Nanobody variants against a Ferroplasmaceae dehydrogenase

The target is a dehydrogenase from Ferroplasmaceae, possibly a single domain of it: MSEILEIAKMDPEKRKDEMLKLLGEILKQDDNTKVSTMKNLIMEMSKADDKTYIGLCTTNMTIASSLPDNQLSAFVSLRMRANSELPDDIKSRDMKMIQETLNELPADVKQRMMKFMGN

The starting nanobody, numbered sequentially along the chain, is: QVQLQESGGGLVQPGGSLRLSCIASGRTSSTFDYGWFRQVPGKERTFVSGINGKDDSTYYVNSVKGRFTISRDRAKNTVYLQMNSLKPEDTAVYYCAAFDLKTLKNYWGQGTQVTVSS

The two are predicted to dock like this:
Amino acid sequence: MSEILEIAKMDPEKRKDEMLKLLGEILKQDDNTKVSTMKNLIMEMSKADDKTYIGLCTTNMTIASSLPDNQLSAFVSLRMRANSELPDDIKSRDMKMIQETLNELPADVKQRMMKFMGN
Amino acid sequence: QVQLQESGGGLVQPGGSLRLSCIASGRTSSTFDYGWFRQVPGKERTFVSGINGKDDSTYYVNSVKGRFTISRDRAKNTVYLQMNSLKPEDTAVYYCAAFDLKTLKNYWGQGTQVTVSS
């Protein structure tokens, strides 16, 4: 399973590189496996403190915001579907961490994420 | 549900000004982020300006910075876009958007046409 918490301890550039590899591996999986893998990743992230969790979310959203619209849309859909299937306490915290991350993002990254979230 | 109603669009000569309004109604929240987007036929809807629901900090795309000003009146649940020094490239349908950070849902208005004629 993921070394997501080890990735979180890396400096920002190495964290970005390792997170890109991890997300790329997830996106290669079939649709059923993708959701399960993303859920497990969030479960591992939930073991971290808020600062670390937000740092990981920031890295993920920054990477995703550079993707073409169709790939960003697919990533957001996968991420939110995985969230929706989590146990209530983990889901609620994940929503809070996403919210706090969005509030702190540069406006150009934030608006890209907002375009594809919700509805 | 949340409804957004834009108004204030129209035809204006280059160098002119327009003020767009967006009235939010329904199950709104004081913490919603708001933004203006615009769309030219055949192209994707693009970001213009935003205002943060928590602290009212504002953001602008470079092409409108210094010419456009976003603001809000919290008592009226209304968001404004003051557009000065308008150029033909500002011609588009302008959409108001609201983002609910608690549910991660967004809401869009119907759009208002702004035409800057040469």

All structures and outcomes here are computed predictions, and none has been tested experimentally.

Does the nanobody's Y59→N variant bind less well than its parent, the best design so far?

Result: Yes, it is predicted to bind less well. The change replaces an aromatic ring in CDR2 with a small amide. Neither design has a reliable pose on the target, so contacts offer no explanation. The starting design remains the parent.

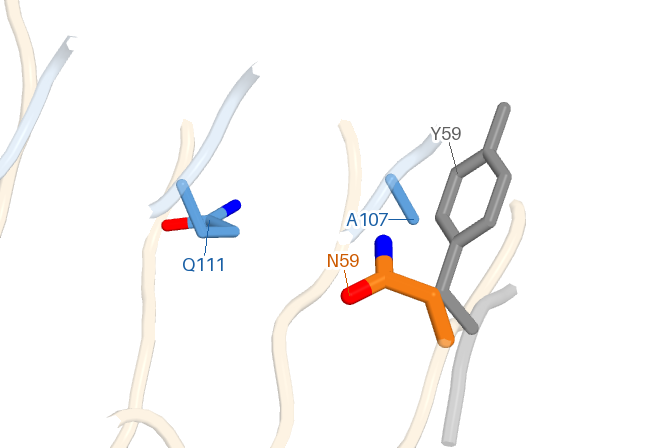
Binder Y59→N near target A107 and Q111, with the old side chain gray, the new one orange and target residues blue. The close-ups each come from a single predicted structure, whose polar contacts are dashed; the text follows the consensus of the predictions, so the two can differ.

Can I order D33→F without worrying about losing binding?

Result: No, binding is expected to drop. This CDR1 position trades a negative charge for a hydrophobic ring, but the placement is uncertain both before and after, so the cause is unclear. D33 stays.

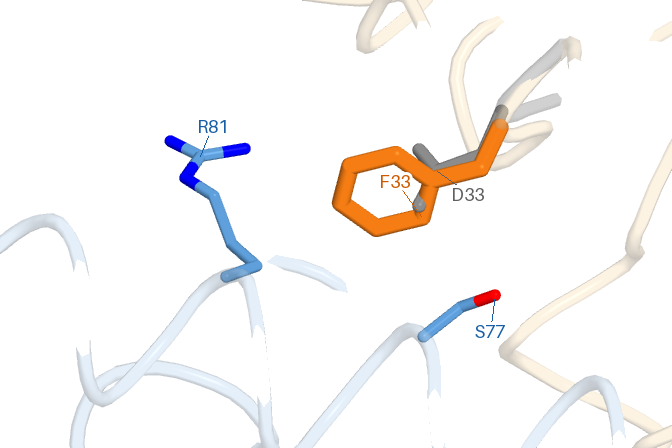
Binder D33→F near target S77 and R81, with the old binder laid onto the new pose.

Does L104→S retain, exceed or fall short of the parent's binding?

Result: It falls short in the prediction. Serine removes a hydrophobic side chain from CDR3, though without a dependable pose no particular contact can be blamed. L104 stays.

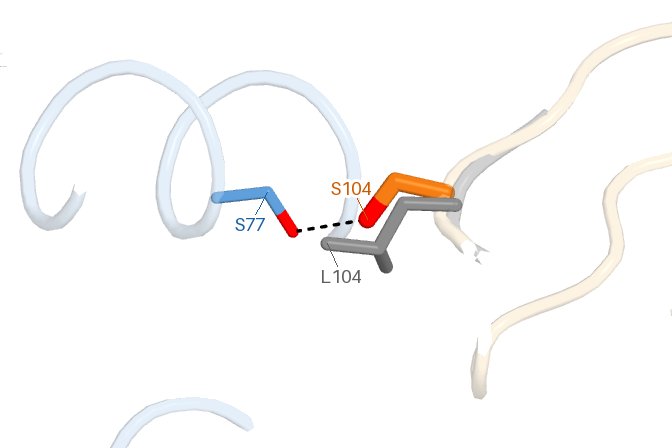
Binder L104→S near target S77, with the old binder laid onto the new pose.

Are F99→T, L101→N and N106→P together likely to harm binding?

Result: Yes, they are predicted to be harmful. CDR3 loses two hydrophobic side chains and gains a backbone-restricting proline. The pose remains unresolved and the three effects cannot be separated. None is kept.

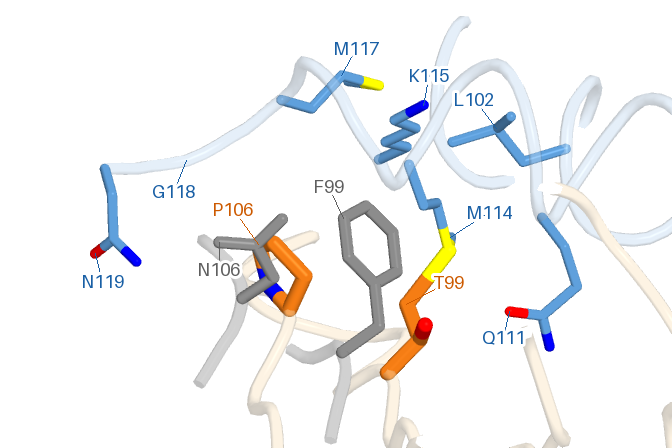
Binder N106→P and F99→T, with target residues including L102, M114 and M117.

Is it correct to say that N52→E outperforms the parent?

Result: Yes, by a large predicted margin. Where the asparagine gave no settled pose, E52 in CDR2 forms a salt bridge with K110 on a target helix. Pairing a carboxylate with this lysine plausibly anchors the nanobody. This variant becomes the parent.

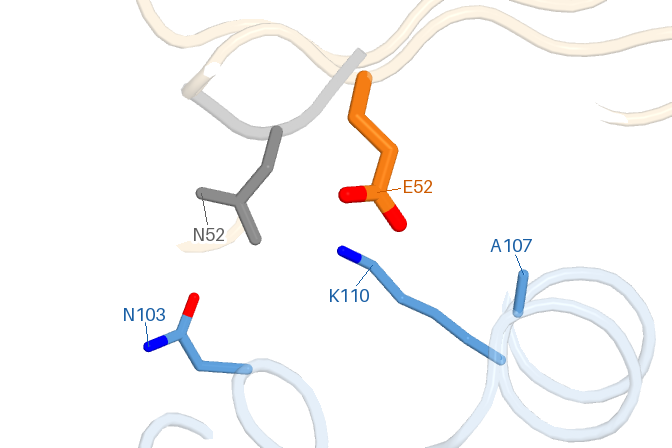
Binder N52→E beside target N103, A107 and K110.

Does the T28→I variant bind less well than the new parent?

Result: No, about as well, according to the model. Neither side chain at this CDR1 position makes lasting contact with the target. Elsewhere, binder K105 gains packing against target G118, and binder N106 against target M117, without evident benefit. T28 stays.

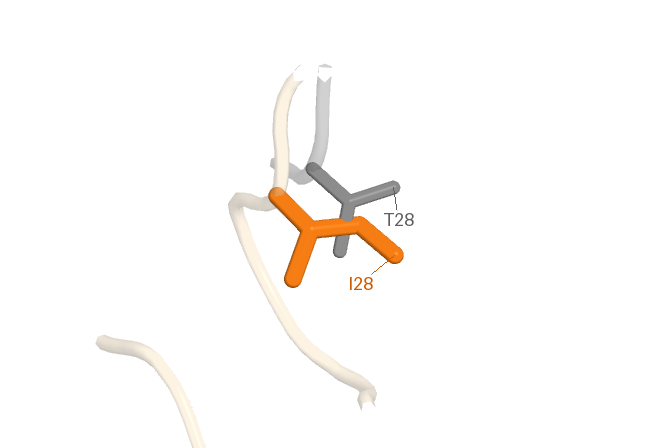
Binder T28→I, with no target residue close enough to be drawn.

Can I order D33→N, L101→R and N106→D together without risking binding?

Result: No, predicted binding drops sharply. In the parent, D33 forms a salt bridge with target K110, L101 rests against target L102, and N106 hydrogen-bonds to the backbone of target M114 and M117. The variant has no reliable pose. Neutralizing D33, putting a charge against a leucine, or losing N106's hydrogen-bond donor could each contribute. The parent is unchanged.

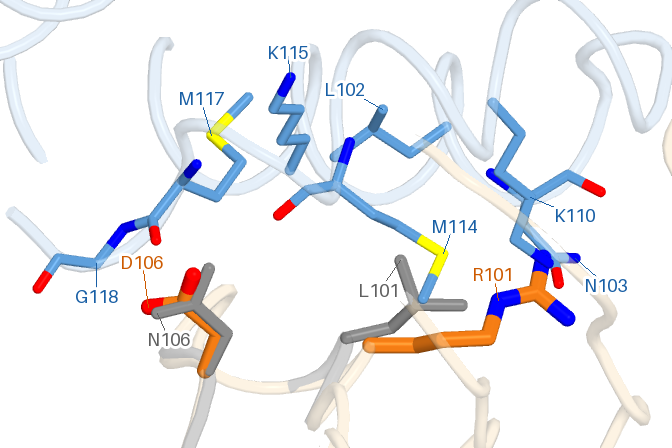
Binder N106→D and L101→R laid onto the parent's pose, near target L102, K110, M114 and M117.

Does T103→K retain, exceed or fall short of the parent's binding?

Result: It retains it in the prediction. Threonine and lysine at this CDR3 position both only graze target M95, which may be why the added length and charge are tolerated. A backbone-to-backbone hydrogen bond appears between binder N106 and target M117, with no clear gain. T103 stays.

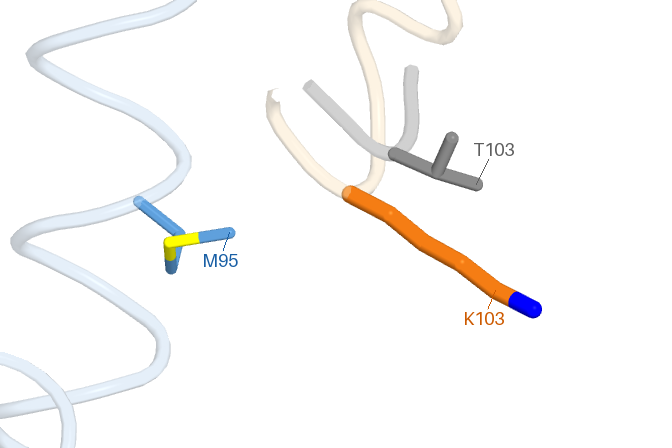
Binder T103→K beside target M95.

Is D33→S likely to harm binding?

Result: Yes, the predicted harm is large. The salt bridge to target K110 goes, and the pose becomes uncertain. Serine is polar but short and uncharged, so this single change suggests that the site needs the carboxylate. That also fits the losses with phenylalanine and asparagine. D33 stays.

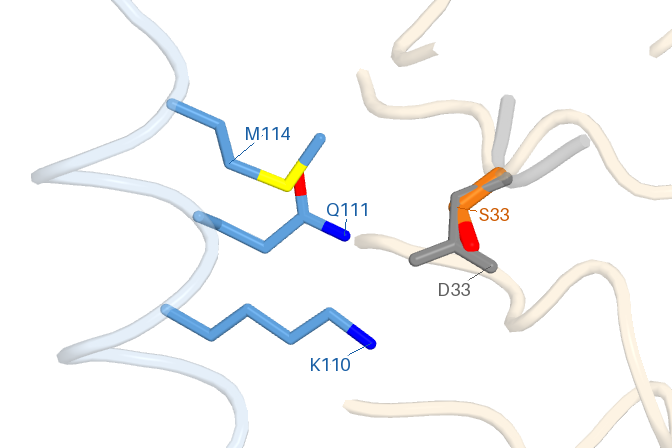
Binder D33→S near target K110, Q111 and M114.

Is it correct to say that D56→G, L101→Y and T103→K together outperform the parent?

Result: Yes, the variant is predicted to bind better. Y101 keeps the leucine's contact with target L102, adds packing on target N103, and hydrogen-bonds to target K110 and, through backbone, target Q99. Position 56 in CDR2 has no lasting contact before or after, and position 103 loses its faint touch on target M95.

Nearby, binder K105 settles against target G118. Binder N106 trades its earlier hydrogen bonds for packing on target M114 and a backbone-to-backbone bond with target M117. Tyrosine, offering both a ring and a hydroxyl, is a plausible source of the gain, but it is not tested alone. All three changes enter the new parent.

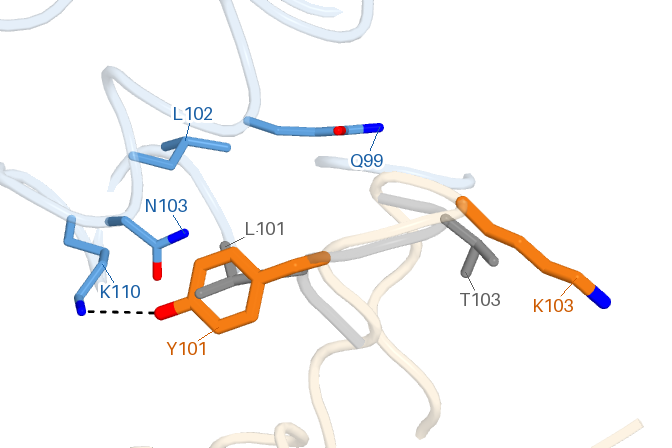
Binder L101→Y and T103→K, with target Q99, L102, N103 and K110.

Does the variant with D33→S, F99→L and K105→H bind less well than this parent?

Result: Yes, far less well in the prediction. The parent has D33 paired with target K110, F99 lying against target L102, M114 and M117, and K105 against target G118. The variant cannot be placed reliably. D33→S is already very damaging alone in the previous parent, so little can be concluded about the other two changes. None is kept.

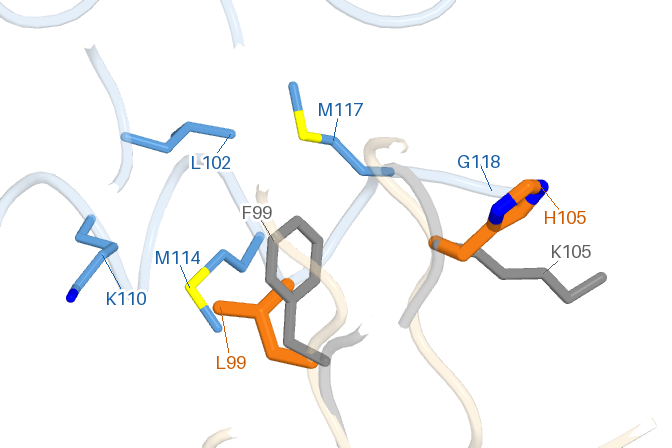
Binder F99→L and K105→H laid onto the parent's pose, near target L102, M114, M117 and G118.

Can I order E52→N, Y101→L and N106→G together and expect binding to hold?

Result: No, expect a steep drop. N52 only brushes target K110, with no salt bridge. L101 packs against target L102 and M114 but lacks the tyrosine's hydrogen bonds. G106 makes only faint contact with target M117 and G118, losing the asparagine's packing and backbone bond. Binder F99 also loses target L102 and M117, and binder K102 its hydrogen bond to target Q99. Undoing N52→E probably matters, given its effect alone, but the blame cannot be divided. The parent stands.

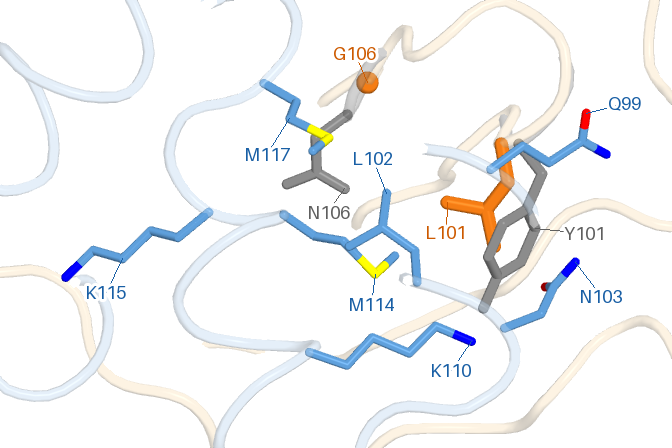
Binder Y101→L and N106→G, with target residues including Q99, L102, K110, M114 and M117.

Does L104→F retain, exceed or fall short of the parent's binding?

Result: It is predicted to fall far short. L104 nestles among target M80, M95, I98 and Q99, a largely hydrophobic helical surface. With phenylalanine there is no dependable pose, perhaps because the rigid ring is too bulky. L104 stays.

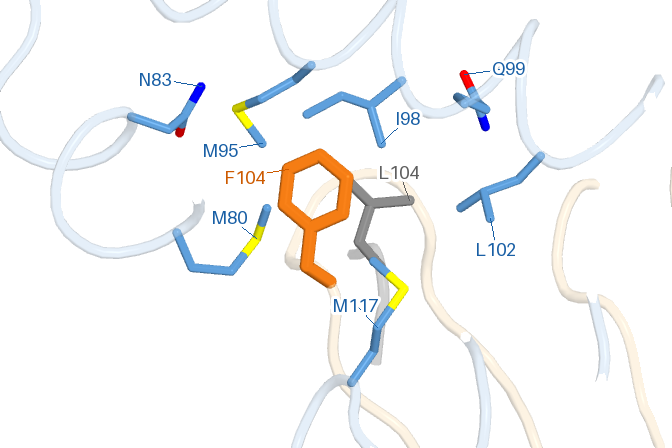
Binder L104→F among target residues including M80, M95, I98 and Q99.

Is L104→I likely to harm binding?

Result: Yes, the model indicates severe harm. Isoleucine still contacts target M95, I98 and Q99 and adds target L102 and M117, but loses target M80. Binder K105 loses its packing on target G118, and binder N106 exchanges packing on target M114 for a hydrogen bond to its backbone. Isoleucine matches leucine in size but branches nearer the backbone, so shape appears to matter as well as hydrophobicity. L104 stays.

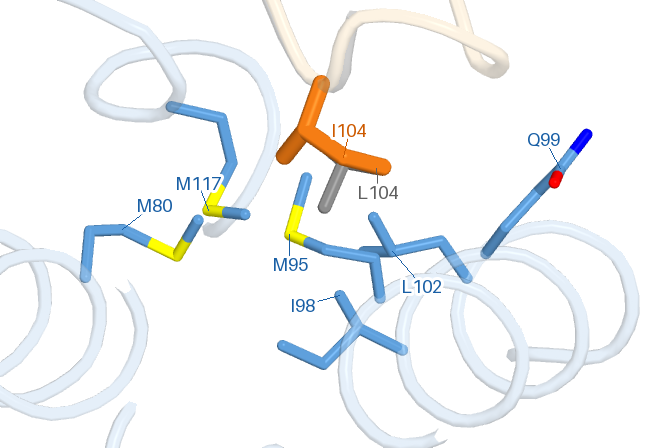
Binder L104→I among target M80, M95, I98, Q99, L102 and M117.

Is it correct to say that Y59→N outperforms the current parent?

Result: Yes, it is predicted to bind better. Both side chains pack against target A107, so the contacts do not explain the gain. The same change is unfavorable in the starting design, which shows that its effect depends on the surrounding sequence. This variant becomes the parent.

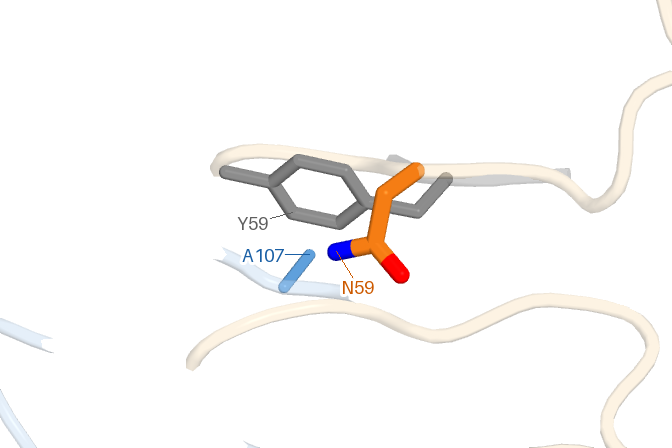
Binder Y59→N beside target A107.

Does the variant with K103→M, L104→I and K105→V bind less well than the parent?

Result: Yes, much less well by prediction. In the parent, K103 grazes target M95 and K105 rests on target G118. L104 occupies its hydrophobic site and forms a backbone-to-backbone hydrogen bond with target G118. The variant has no settled pose. L104→I could account for this, given its effect alone, leaving the other changes unjudged. None is kept.

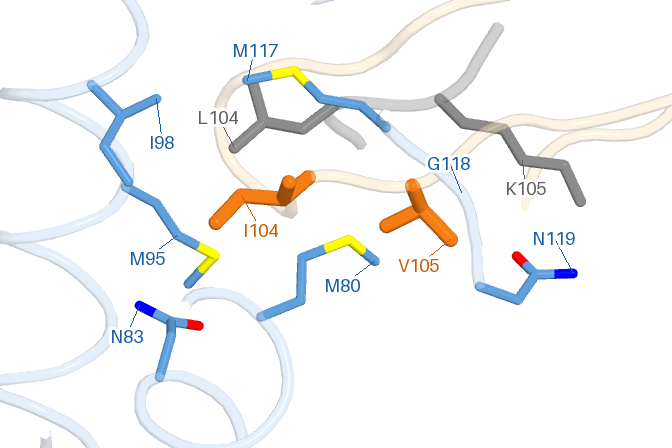
Binder L104→I and K105→V, with target residues including M80, M95, I98 and G118.

The best design overall carries N52→E, D56→G, Y59→N, L101→Y and T103→K, has a confidently modelled interface, and is predicted to bind far better than the start: QVQLQESGGGLVQPGGSLRLSCIASGRTSSTFDYGWFRQVPGKERTFVSGIEGKDGSTNYVNSVKGRFTISRDRAKNTVYLQMNSLKPEDTAVYYCAAFDYKKLKNYWGQGTQVTVSS

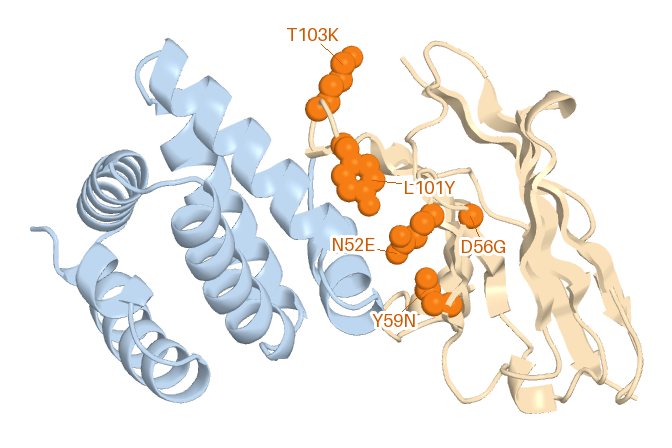
The final complex, with the target pale blue, the binder pale orange and the side chains that differ from the start as orange spheres.

The predictions favor a binder that meets target K110 with acidic side chains at positions 33 and 52, and fits a leucine at 104 against target M80, M95, I98 and Q99. Single changes support these three choices most directly. Asparagine at 59, beside target A107, is favored in the improved background.

With less direct evidence, they favor aromatic side chains over target L102: binder F99 also covers target M114 and M117, while binder Y101 hydrogen-bonds to target K110. Binder L104 and N106 pair through their backbones with the target loop at G118 and M117. Framework residues F37, F47 and W108 add packing against target Q111 and K115, though they are never varied.

Binder positions 28 and 103 tolerate the changes tried. The predictions argue against removing the negative charge at 33 or 52, and against replacing L104 with a smaller polar, aromatic or differently branched side chain.